Engineer: How does a binder cover exposed aromatic and aliphatic side chains while accommodating the arginines around them? That is the problem at this site on a bacterial O-methyltransferase.

The target is: MTQLTSGNAVIYELAAANENMTDIDRLSNLYWALLSVLRGGVPGAVVELGCNAGLTSVFFGMVIATEDPARELHLFDSFEGLPKPSAFDAYLKEGDCRTSIDAVHESFAHWGVPLPDIHPGWFEDTLPSQLPSQVAFAYLDGDFYNSILVSLQHVWPQLATGGSILIDDYCDSERNPRAWDGLPGVKKACDDYFGPLGVTGRVLVGSGDLAFIEYRKS

The starting minibinder is: SLSEELQKLIEEYEALGTLASRYAAAMIRIMLQFYDYYKDELPELDKIVDDFIEEMKKALGAEKEKLHKIVDKYMRKFFKVIKKAQQ

Analyst: All structures and outcomes here are computed, so they are plausible but untested by measurement. The binder engages mainly through helices 2 and 4. Each design is compared with its parent, the best one so far.

Engineer: What do L19R in helix 2 and F79L in helix 4 do?

Analyst: Predicted affinity is about unchanged, so the parent stays. Arginine keeps leucine's packing on target Y12 and A16 and adds a salt bridge to target E19. Binder L79 still meets target W32 and L35 but loses S36. A gain and a loss may cancel.

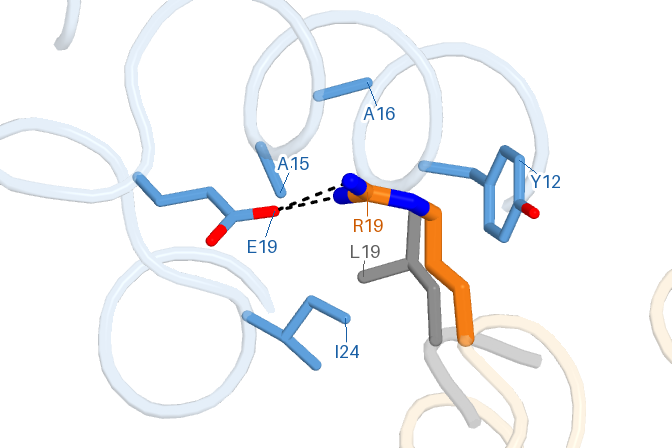
L19R, with the old side chain gray, the new one orange, and target residues including Y12, A16 and E19 blue. Only one of the repeated predictions is pictured each time, with dashes for its possible hydrogen bonds; some don't hold up in repeat predictions, and the text doesn't count them.

Engineer: And Y23W, in helix 2?

Analyst: Predicted affinity increases greatly, and this becomes the parent. Tyrosine hydrogen-bonds to target N8 and lies against N8 and Y12. Tryptophan keeps that packing, bonds to the N8 backbone and also reaches target I24. Its larger ring probably covers this nonpolar patch more fully.

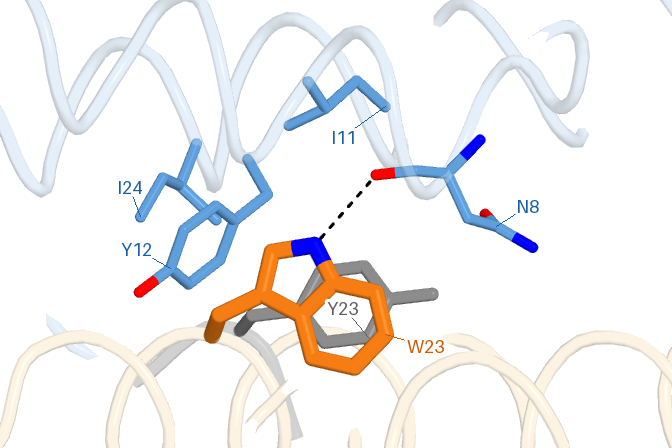
Y23W beside target N8, I11, Y12 and I24.

Engineer: What about Y37R in helix 2 with F79I?

Analyst: That design is predicted to bind far worse. Tyrosine rests on target R202 and R216; arginine pairs with target E214 but brings positive charge beside R202. Isoleucine keeps target W32 and L35 and trades S36 for R39. Repulsion or the branched shape could be responsible.

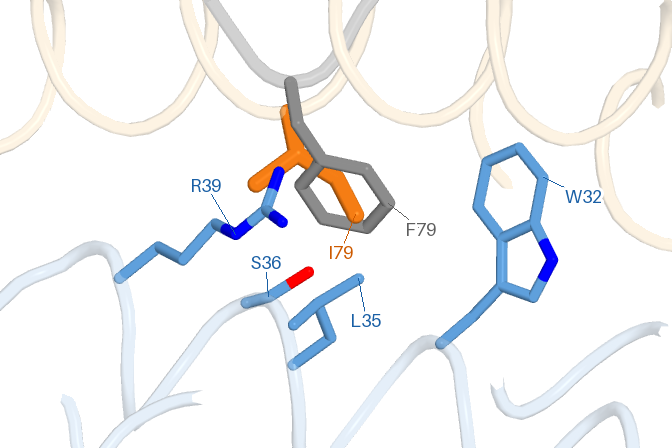
F79I among target W32, L35, S36 and R39.

Engineer: And F79G alone?

Analyst: It is expected to reduce affinity sharply. Glycine gives up the ring's contacts with target W32, L35 and S36, and binder Q33 and D72 lose hydrogen bonds. The position appears to need hydrophobic bulk.

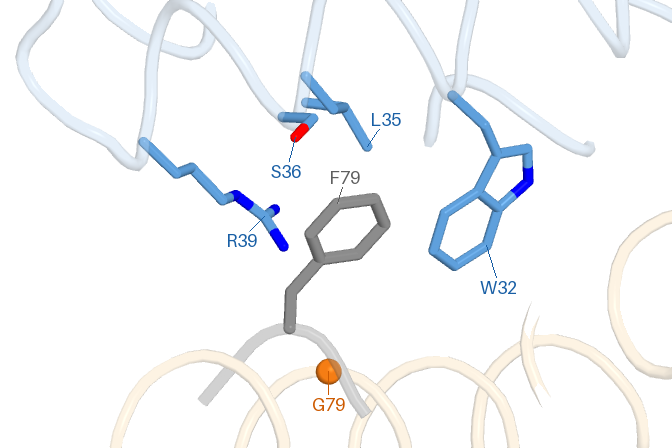
F79G facing target W32, L35, S36 and R39.

Engineer: How does D72Y in helix 4 fare?

Analyst: It underperforms badly in silico. Aspartate hydrogen-bonds to target S6 and N8, and a bulky ring may not fit that polar spot. The variant has no reliable placement, so its contacts are unknown.

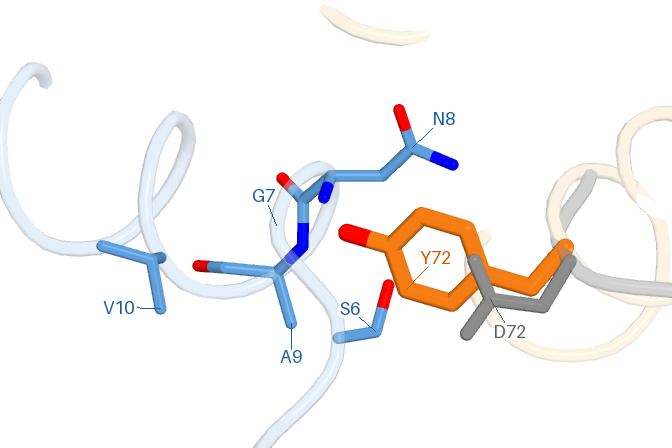
D72Y laid onto the parent's pose, near target S6 and N8.

Engineer: What of R22V with F34A, both in helix 2?

Analyst: Predicted affinity decreases steeply. In the parent, R22 touches target M21, and F34 covers target W32 and S36. Both replacements are smaller and may shed packing, but the modelled complex is too uncertain to tell.

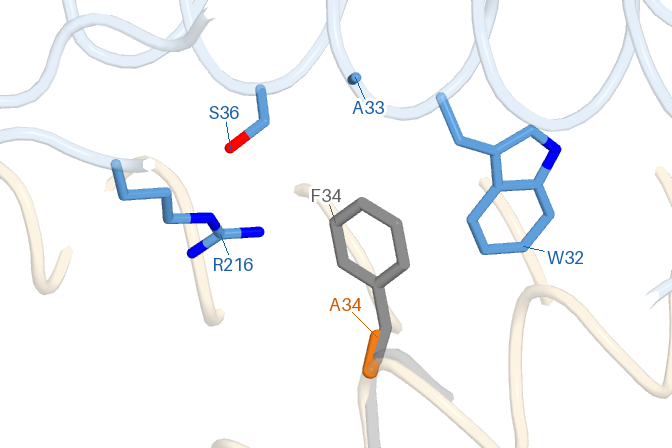
F34A superimposed on the parent's pose, near target W32, S36 and R216.

Engineer: And R29Y, in the same helix?

Analyst: It is far inferior by the score. Arginine lies along target loop residues V205 and G206, close to the like charge of target R178. Tyrosine removes that charge yet yields no dependable pose, so the contacts leave the loss unexplained.

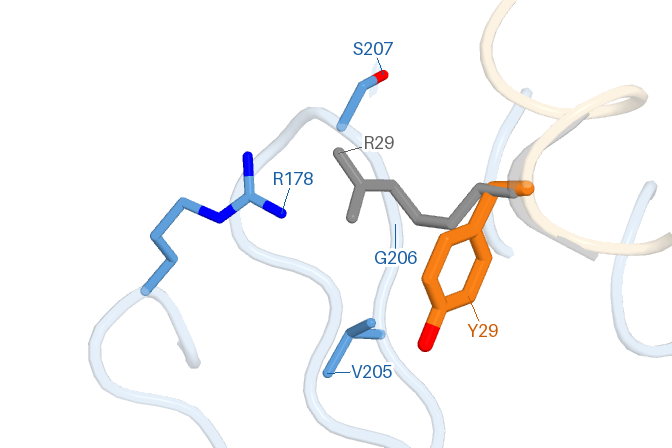
R29Y beside target R178, V205, G206 and S207.

Engineer: What happens with M27L in helix 2 plus Y37K?

Analyst: The pair is predicted to bind much worse, with no clear docking arrangement. The parent's methionine touches target N8 and S28, where branched leucine might fit poorly. Lysine, like arginine earlier, could repel target R202. Neither effect is isolated.

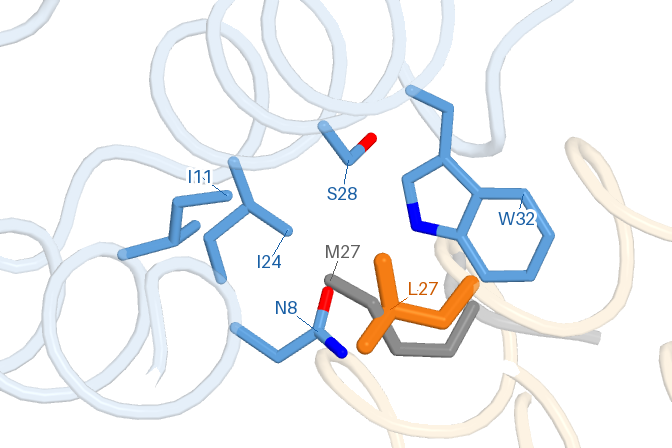
M27L laid onto the parent's pose, near target N8, I24 and S28.

Engineer: How about M31W and Q33R in helix 2?

Analyst: Together they are expected to reduce affinity greatly. Tryptophan meets target W32, as methionine does. Arginine keeps glutamine's hydrogen bond to target N29, but loses those to target R202 and V205 and puts like charge near R202. That polar mismatch is plausible as a cause, though tryptophan's bulk may contribute.

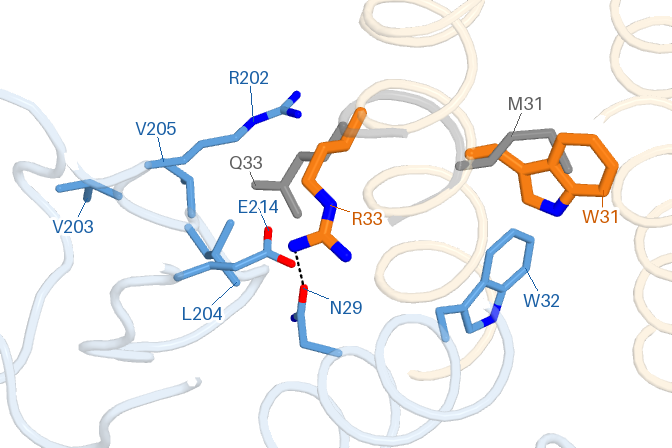
Q33R and M31W with target N29, W32, R202 and V205.

Engineer: And L19Y with neighboring A20G?

Analyst: This design outperforms the parent in silico, and both mutations carry forward alongside W23. Tyrosine retains leucine's packing on target Y12, A15 and A16, adds I24, and hydrogen-bonds to the Y12 and A16 backbones. Binder position 20 only grazes target Y12 either way, so the visible gains are tyrosine's, although glycine's share cannot be separated.

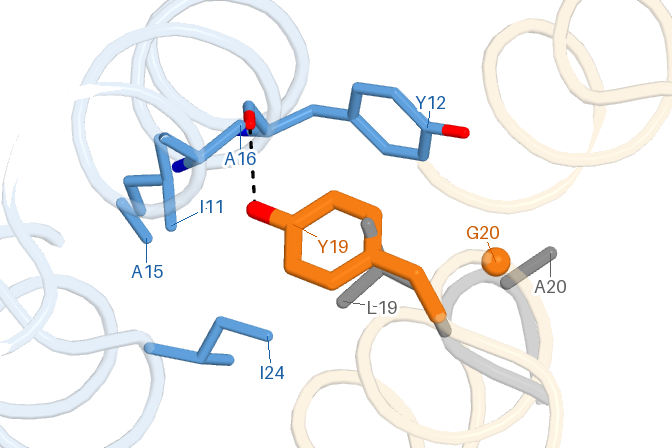
L19Y and A20G near target Y12, A15, A16 and I24.

Engineer: What do Y19L and F34Q do together?

Analyst: Predicted affinity decreases, so the parent stays. Leucine loses tyrosine's backbone hydrogen bonds and its contacts with target A15 and I24. Glutamine, like phenylalanine, rests on target W32. The losses at binder position 19 offer a likely, unproven explanation.

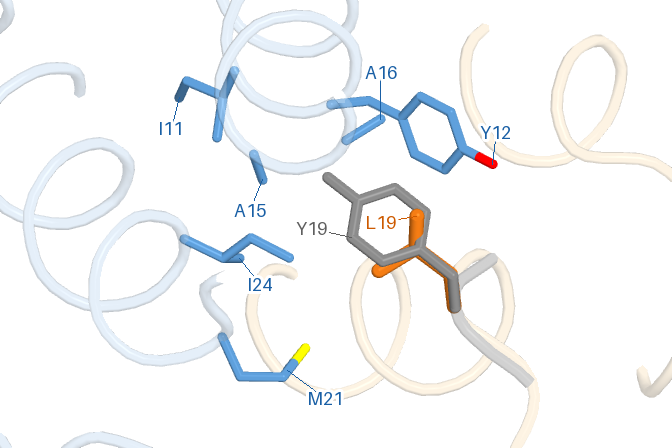
Y19L beside target Y12, A15, A16 and I24.

Engineer: And R29Y combined with F79Y?

Analyst: It underperforms heavily in silico and cannot be placed with confidence. In the parent, R29 touches target G206 and hydrogen-bonds to S207, while F79 covers target W32, L35 and S36. Since R29Y alone already fares poorly, this says little about F79Y.

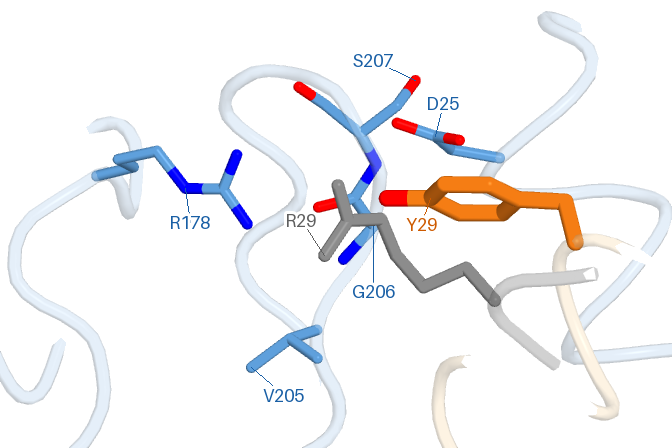
R29Y near target D25, R178, G206 and S207.

Engineer: What about I30V in helix 2?

Analyst: It is expected to enhance affinity and joins the parent. Valine keeps isoleucine's contacts with target N29 and W32 and adds S28. Binder M27 also gains target S28, and binder F78 gains target W32. Removing one carbon may let the helices settle closer.

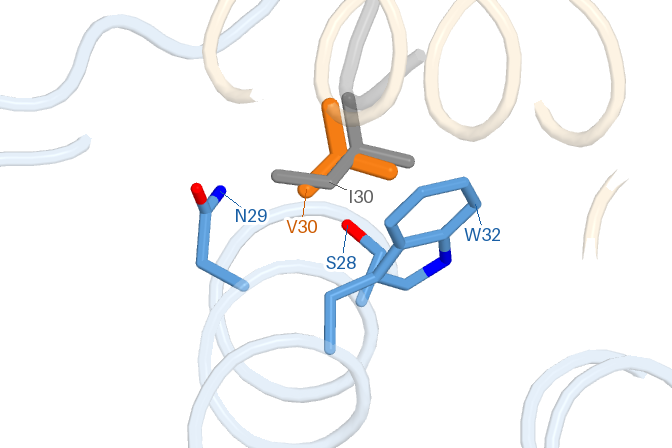
I30V against target S28, N29 and W32.

Engineer: How does F34Q do with K80D in helix 4?

Analyst: The pair is superior by the score, and both are kept. Glutamine stays on target W32, loses S36 and hydrogen-bonds to target R202, which phenylalanine's ring cannot do. Binder W23 gains packing on target I11, L27 and S28, though binder E14, Y19 and W23 lose hydrogen bonds. Neither residue at binder position 80 touches the target steadily, but the charge reversal could still contribute.

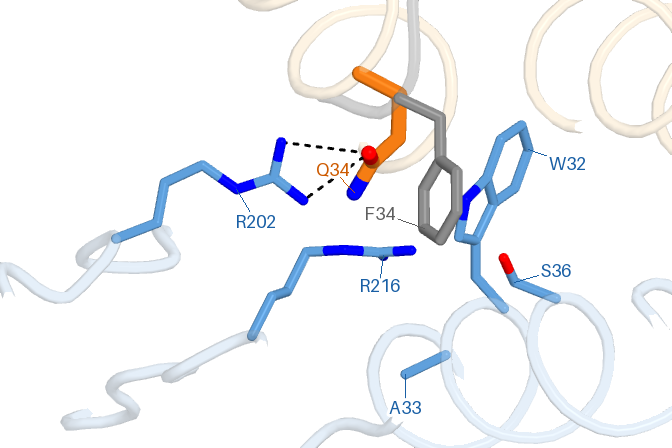
F34Q with target W32, S36 and R202.

Engineer: And D72A?

Analyst: It is predicted to bind far worse. In this parent, aspartate forms a salt bridge with target R39, despite target E67 nearby. Alanine cannot make that bridge, and its pose is unresolved. Taken with D72Y, this suggests the carboxylate's polar contacts matter.

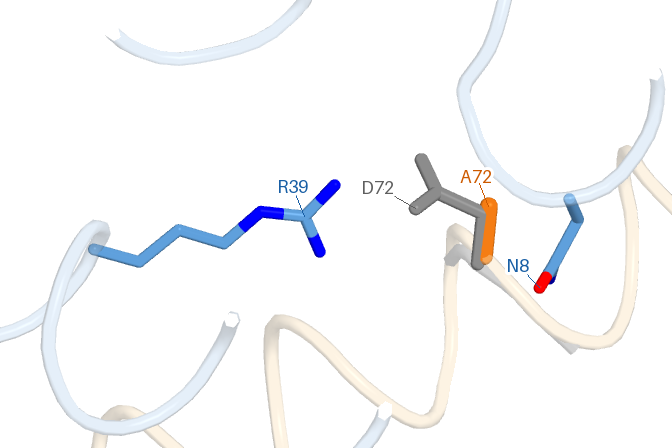
D72A overlaid on the parent's pose, near target N8 and R39.

Engineer: Which design leads overall?

Analyst: The one carrying L19Y, A20G, Y23W, I30V, F34Q and K80D. It is predicted to bind far better than the start, with a confidently modelled interface.

Its sequence is: SLSEELQKLIEEYEALGTYGSRWAAAMIRVMLQQYDYYKDELPELDKIVDDFIEEMKKALGAEKEKLHKIVDKYMRKFFDVIKKAQQ

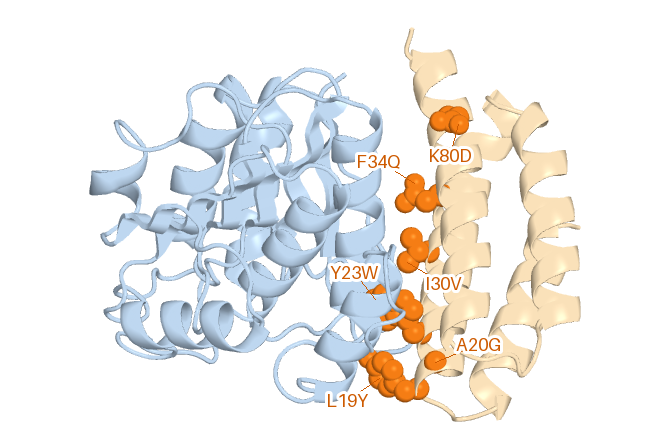
The final complex, with the target pale blue, the binder pale orange and side chains that differ from the start as orange spheres.

Engineer: So what does this target want from a binder?

Analyst: The predictions favor large aromatics at binder positions 19 and 23, covering target Y12 and I24, with the clearest evidence for W23. Around target W32, they favor compact valine at binder position 30 and hydrophobic bulk at 79, supported by binder M31, M75 and F78. At the polar edges, they favor keeping binder R29 and Q33 along the target loop, binder Q34 near target R202 when paired with K80D, and binder D72 beside target R39.

They disfavor stripping the side chain from binder position 79, placing tyrosine at 29, or swapping the aspartate at 72 for alanine or tyrosine. Positive charge at binder positions 33 or 37, near target R202, also looks best avoided, though that evidence comes only from paired mutations.